# Tuning a helical minibinder, one side chain at a time

The surface this binder covers runs from a short, partly hydrophobic helix, across a strand, to neighbouring loops and a second helix. It belongs to a dinitrogenase iron-molybdenum cofactor biosynthesis domain-containing protein from Eubacteriales. The binder, a 91-residue miniprotein, meets it with its first and third helices.

Target sequence: MAYKIAIASSDGKVVNQHFGHCRQFLIFENDETGRWKFVERRNTFPACKAGEHSEASMQYVVTLLEDCKAVAAAQIGLGAVQALTLAQIRAFCAVGLIEQVLEKVNETLNIKTES

Starting binder sequence: SKLEELRELLLEIIDDMQDSQWSLYEIIKDKDEKFAKELMKMMKSVKKFKEMVKNTKMNDKNIKRFDSMSDRFRKENTDFMMRVYRKHLKQ

Backbone model:
Amino acid sequence: MAYKIAIASSDGKVVNQHFGHCRQFLIFENDETGRWKFVERRNTFPACKAGEHSEASMQYVVTLLEDCKAVAAAQIGLGAVQALTLAQIRAFCAVGLIEQVLEKVNETLNIKTES
Amino acid sequence: SKLEELRELLLEIIDDMQDSQWSLYEIIKDKDEKFAKELMKMMKSVKKFKEMVKNTKMNDKNIKRFDSMSDRFRKENTDFMMRVYRKHLKQ
């Protein structure tokens, strides 16, 4: 099944950004053949500023990602995880090569036991 | 309860961080002994923090305190892991 994942990355290589301070998300889609493809970059205002959380700013970012099944960020706070969970978006706190993180997320979300 | 649900979400965040640390450790344990030892030290600190989160009575103040502490661990861990990735996985 095809689905989208949002990646908090500043360089397009490594998941390295804090969810709340991230100014862009890179959107990847797992196609029906199980391959990942880059879909688009979504620019955003940070969900959190100066160590403070705004419910409106957080909701803006959550809505920006509403079509995604998951989001991966190197750092993600409890309030963001809670907001994402309420929107049925699985939050992953992961640092690593985007390729490796995508495989780990796919393994977690959509492992089908093959009999 | 609401406070126990928040505890479980926080523990989930910490577990994810530990998974990233273990994945990196497996990559570098035979490649860079200095970084591997430093990473293991960080992993022990995160483990101690996780036990604190599990064993402390939860209230609004403790949730905020633990979230802040978790953020500091995540920041330090990210900075360290990026140094290691740059050295060992650079193109």

All structures here are computational predictions, and every outcome comes from assessing their interfaces rather than from measurement. Each step makes one mutation in the working design, the best binder so far.

## The central strand and the helix beside it

Step 1. Aspartate 16 to asparagine, applied to the starting binder, yields a looser predicted binder. Asp16, in the binder's first helix, forms a salt bridge with target Arg90 and rests against Cys93, hydrogen bonding to its backbone. Asparagine has nearly the same shape but no charge, so the salt bridge may be what it misses. The variant has no reliable placement to confirm this, and Asp16 stays.

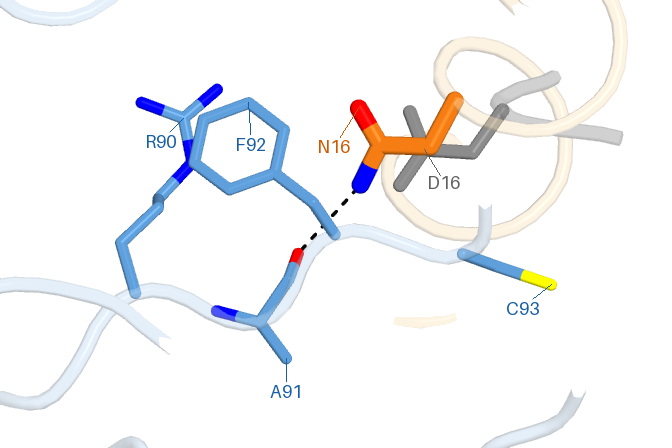
Aspartate 16 (gray) to asparagine (orange), with target Arg90, Ala91, Phe92 and Cys93 in blue. The close-ups each come from a single predicted structure, whose polar contacts are dashed; the text counts only contacts that most of the models share.

Step 2. Against the target, the aspartate 67 to phenylalanine variant is predicted to perform far worse than the working design. Asp67, in the binder's third helix, touches target Leu78 and hydrogen bonds to its backbone. A phenyl ring cannot make that bond and may be too bulky here, although the modelled complex is too uncertain to tell. The mutation is dropped.

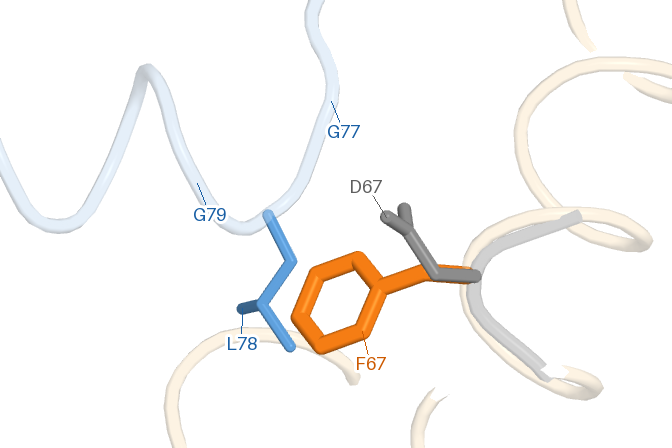
Aspartate 67 to phenylalanine, laid onto the earlier design's pose, beside target Gly77, Leu78 and Gly79.

Step 3. Given isoleucine 13 to methionine, the model expects improved binding. Both side chains reach from the first helix to target Leu78, Val81 and Cys93. The new contacts appear nearby: binder Leu10 now meets target Leu78, and binder Glu12 forms a salt bridge with target Arg90. Flexible, unbranched methionine may let the helix settle more comfortably. Met13 joins the working design.

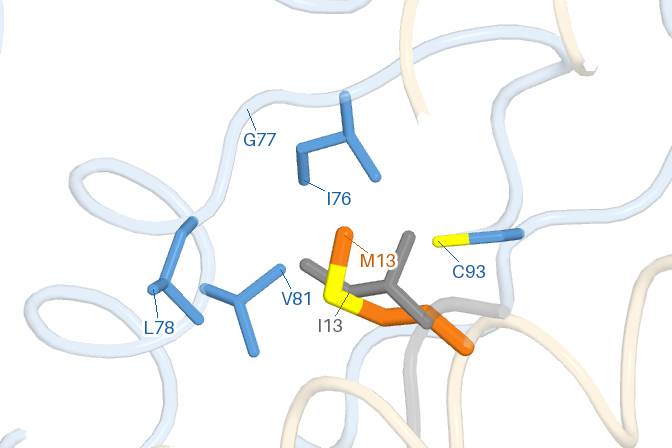
Isoleucine 13 to methionine, among target Leu78, Val81 and Cys93.

## The loop around target Val95

Step 4. Asparagine 77 to histidine seems to diminish predicted affinity. Asn77, in the binder's third helix, only grazes target Val95, whereas histidine rests against it. Binder Met81 gains contact with target Gly96, but binder Met82 and Tyr85 part from target Asn16 and Gly96, respectively. The local gain apparently costs more further along the helix, and Asn77 is retained.

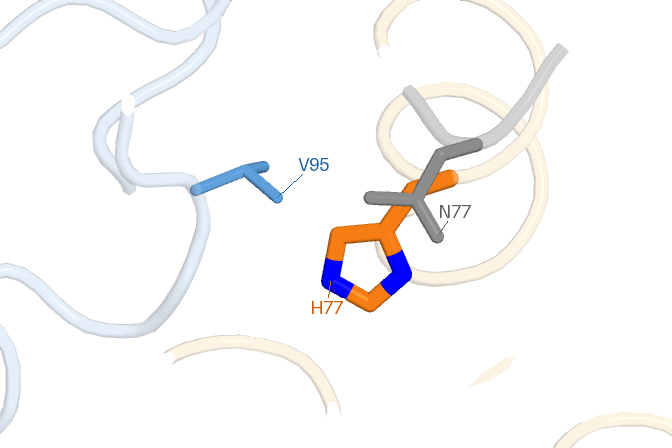
Asparagine 77 to histidine, next to target Val95.

Step 5. As for serine 20 to leucine, the variant is computed to bind far more loosely. Ser20, in the binder's first helix, hydrogen bonds to the backbone of target Val95. Leucine has no hydroxyl and needs more room. Either could matter, but the prediction offers no trustworthy arrangement to inspect. Ser20 stays.

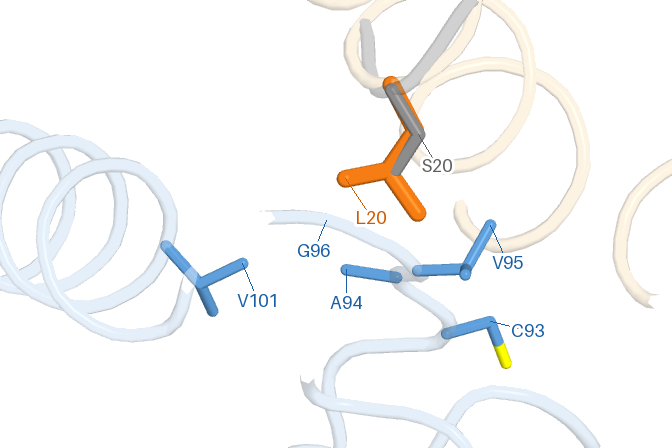
Serine 20 to leucine, overlaid on the earlier design's pose, near target Ala94, Val95 and Gly96.

## Along the strand from target Arg90 to Cys93

Step 6. According to the structural model, glutamate 12 to methionine greatly increases binding. Glu12, in the binder's first helix, lies against target Arg90 and forms a salt bridge with it. Methionine keeps the packing and gives up the charge pair, so the contacts alone do not explain the gain. Exposed salt bridges often barely repay the cost of shedding water, and a nonpolar chain may better suit arginine's hydrocarbon stem. Met12 is carried forward with Met13.

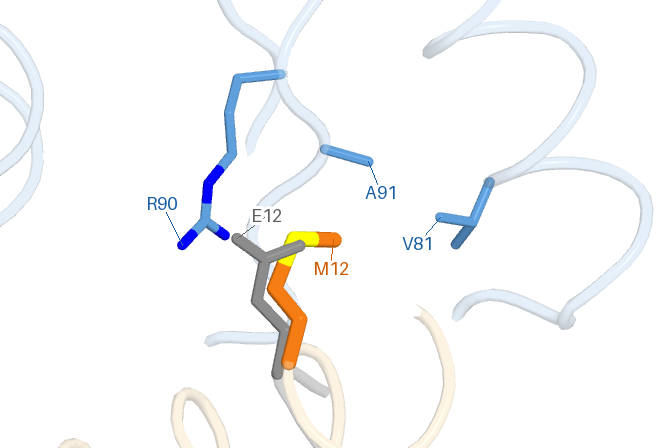
Glutamate 12 to methionine, with target Val81, Arg90 and Ala91.

Step 7. Aspartate 16 to glutamine, applied to this binder, yields a much looser binder in the prediction. Glutamine preserves the packing against target Phe92 and Cys93 and the hydrogen bond to the Cys93 backbone, and adds a bond to the Ala91 backbone. However, the salt bridge to Arg90 disappears, binder Met12 leaves that arginine, and binder Asp19 loses its packing and salt bridge with target Lys104. An extra hydrogen bond appears to be poor compensation, and Asp16 remains.

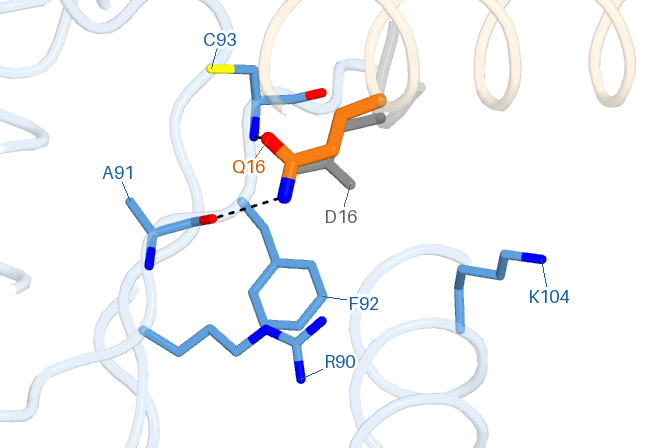
Aspartate 16 to glutamine, with target Arg90, Ala91, Phe92, Cys93 and Lys104.

Step 8. The aspartate 16 to asparagine variant, now made with Met12 and Met13 present, is predicted to perform far worse than the working design. Again it cannot be placed with confidence. The methionines do not seem to make the charge pairing with target Arg90 dispensable, and the mutation is set aside.

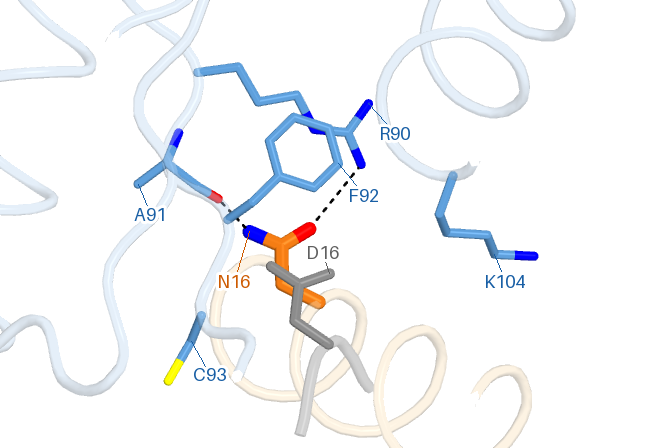
Aspartate 16 to asparagine, near target Arg90, Phe92, Cys93 and Lys104.

Step 9. Given methionine 13 to glutamine, the model expects sharply diminished binding. Glutamine still touches target Val81 and Cys93 and adds a hydrogen bond to the Ile76 backbone, but it loses Leu78. Elsewhere, binder Thr78 gains contact with target Ala74 and Val95. The likely cost is placing a polar amide in a hydrophobic patch that both isoleucine and methionine cover more fully. Met13 is kept.

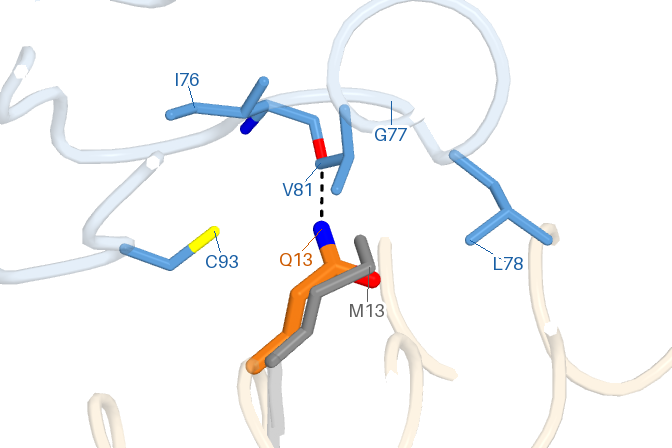
Methionine 13 to glutamine, among target Ile76, Leu78, Val81 and Cys93.

Step 10. Aspartate 16 to isoleucine seems to reduce modelled affinity severely. Isoleucine's side chain can supply neither the salt bridge to target Arg90 nor a hydrogen bond to Cys93, and no dependable complex emerges. Asp16 stays: all its replacements are neutral, which points to charge as the missing feature.

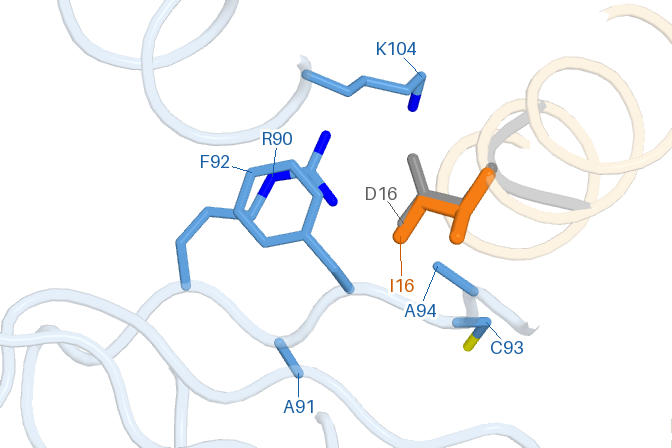
Aspartate 16 to isoleucine, laid onto the earlier design's pose, with target Arg90, Phe92 and Cys93.

## The helix bearing target Leu78 and Gln82

Step 11. As for aspartate 67 to phenylalanine on the current working design, the variant is expected to bind much more loosely. As in step 2, its position on the target is unresolved, and losing the hydrogen bond to the backbone of target Leu78 remains a plausible cause. Asp67 is retained.

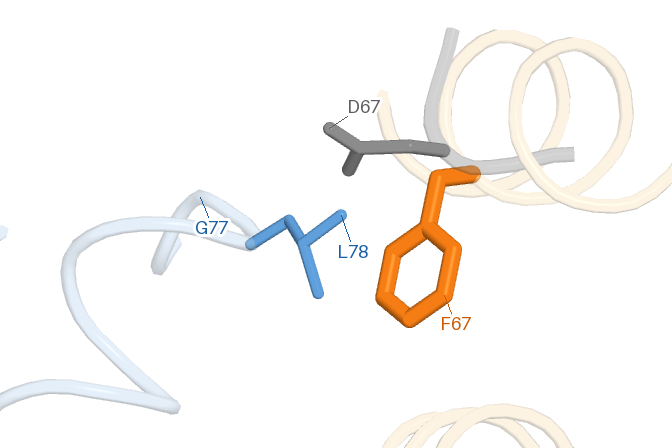
Aspartate 67 to phenylalanine, beside target Gly77 and Leu78.

Step 12. According to the structural model, leucine 6 to histidine greatly decreases binding. Leu6, early in the binder's first helix, nestles against target Leu78 and Gln82. A flat, more polar ring probably fits that surface less well, though the variant's geometry is too doubtful to show how. Leu6 stays.

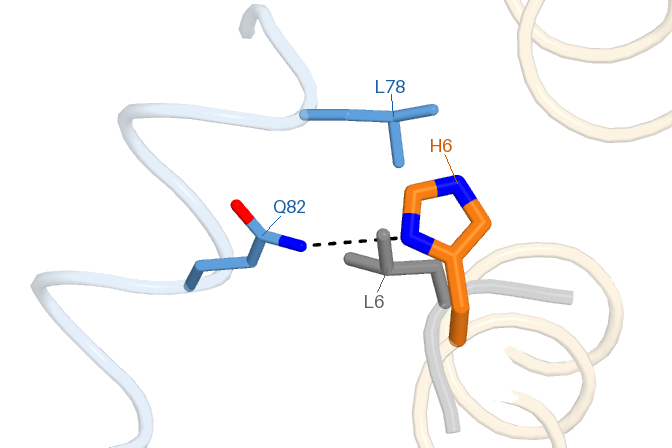
Leucine 6 to histidine, with target Leu78 and Gln82.

## The flanks of the interface

Step 13. Methionine 81 to phenylalanine, applied to this binder, yields a tighter predicted binder. Met81, in the binder's third helix, touches only target Val95, while phenylalanine spans Val14, Val95 and Gly96. Binder Thr78 also picks up target Asn16 and Ala74, although binder Tyr85 loses Gly96. The broad ring probably covers these nonpolar loop residues better. Phe81 enters the working design.

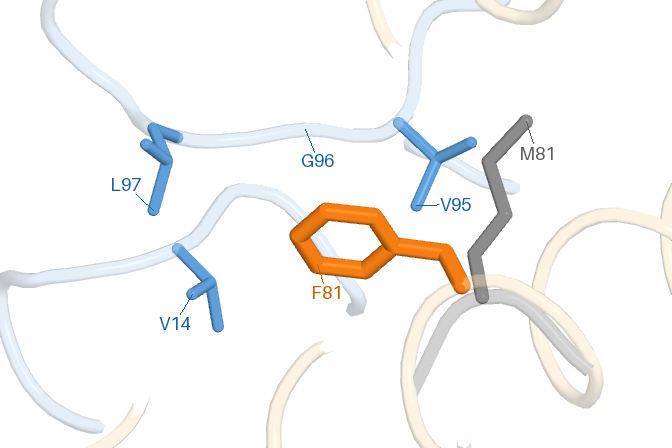
Methionine 81 to phenylalanine, with target Val14, Val95, Gly96 and Leu97.

Step 14. Against the target, the lysine 2 to arginine variant is predicted to perform about on par with the working design. Neither side chain, at the start of the first helix, makes a lasting contact with the target, and both are positive, so there is presumably little to change. Lys2 remains.

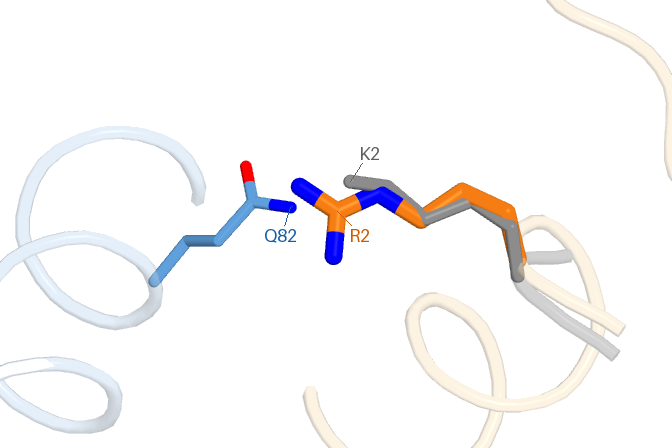
Lysine 2 to arginine, shown with target Gln82.

Step 15. Given aspartate 67 to asparagine, the model expects essentially unaltered binding. Asparagine keeps both the packing against target Leu78 and the hydrogen bond to its backbone. Unlike position 16, this position seems to need a small hydrogen-bonding group, charged or not. With no clear gain, Asp67 stays.

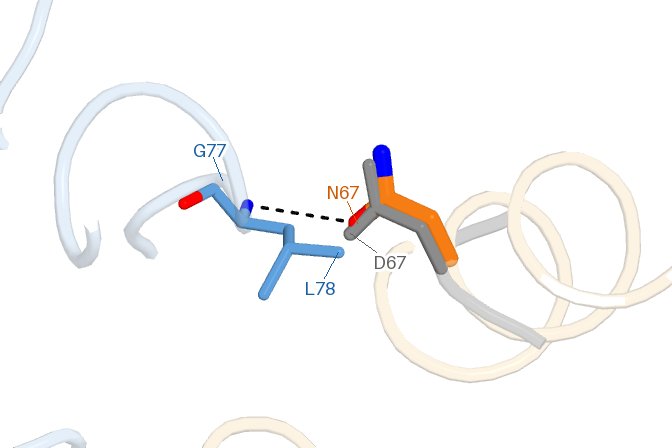
Aspartate 67 to asparagine, beside target Gly77 and Leu78.

Step 16. Phenylalanine 81 to tyrosine seems to leave predicted affinity about intact. The ring still covers target Val14, Val95 and Gly96, and tyrosine adds a hydrogen bond to the Leu97 backbone. Meanwhile, binder Ser20 loses its packing against target Val95, and binder Thr78 and Met82 lose target Asn16. Gain and losses may cancel, and Phe81 is kept.

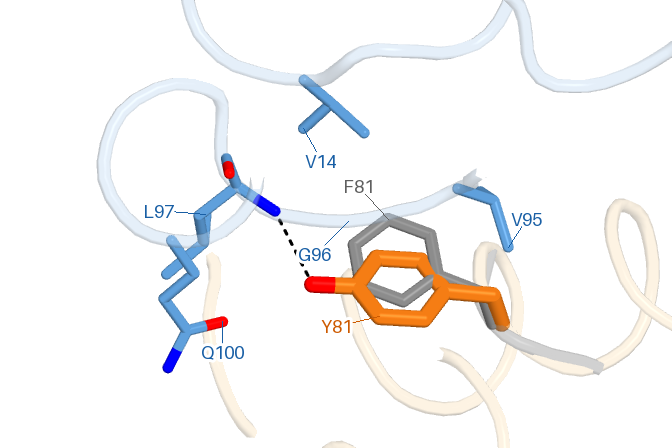
Phenylalanine 81 to tyrosine, with target Val14, Val95, Gly96 and Leu97.

## The whole interface

The best design combines isoleucine 13 to methionine, glutamate 12 to methionine and methionine 81 to phenylalanine. It is predicted to bind far better than the starting binder, and its interface is modelled with confidence.

Final binder sequence: SKLEELRELLLMMIDDMQDSQWSLYEIIKDKDEKFAKELMKMMKSVKKFKEMVKNTKMNDKNIKRFDSMSDRFRKENTDFFMRVYRKHLKQ

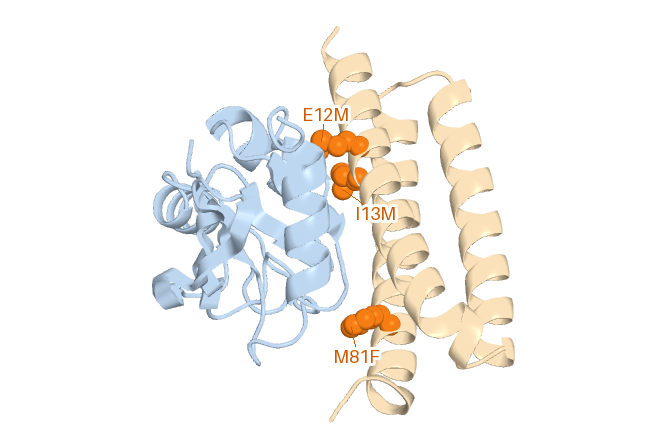
The final complex, with the target in pale blue, the binder in pale orange and the side chains that differ from the start as orange spheres.

The predictions favor nonpolar packing around a few precise polar contacts. On the binder's first helix, that means leucine at 6 and methionine at 13 against the patch around target Leu78, and methionine at 12 along target Arg90. On the third helix, it means an aromatic ring at 81 over target Val14, Val95 and Gly96, where phenylalanine and tyrosine serve about equally.

Among the binder's polar positions, they favor negatively charged aspartate at 16 for target Arg90, small serine at 20 for the Val95 backbone, and aspartate or asparagine at 67 for the Leu78 backbone. They disfavor neutral replacements at 16, large hydrophobic groups at 20 or 67, polar groups at 6 or 13, and histidine at 77. An added hydrogen bond is not enough by itself, and is best weighed against the contacts lost with it.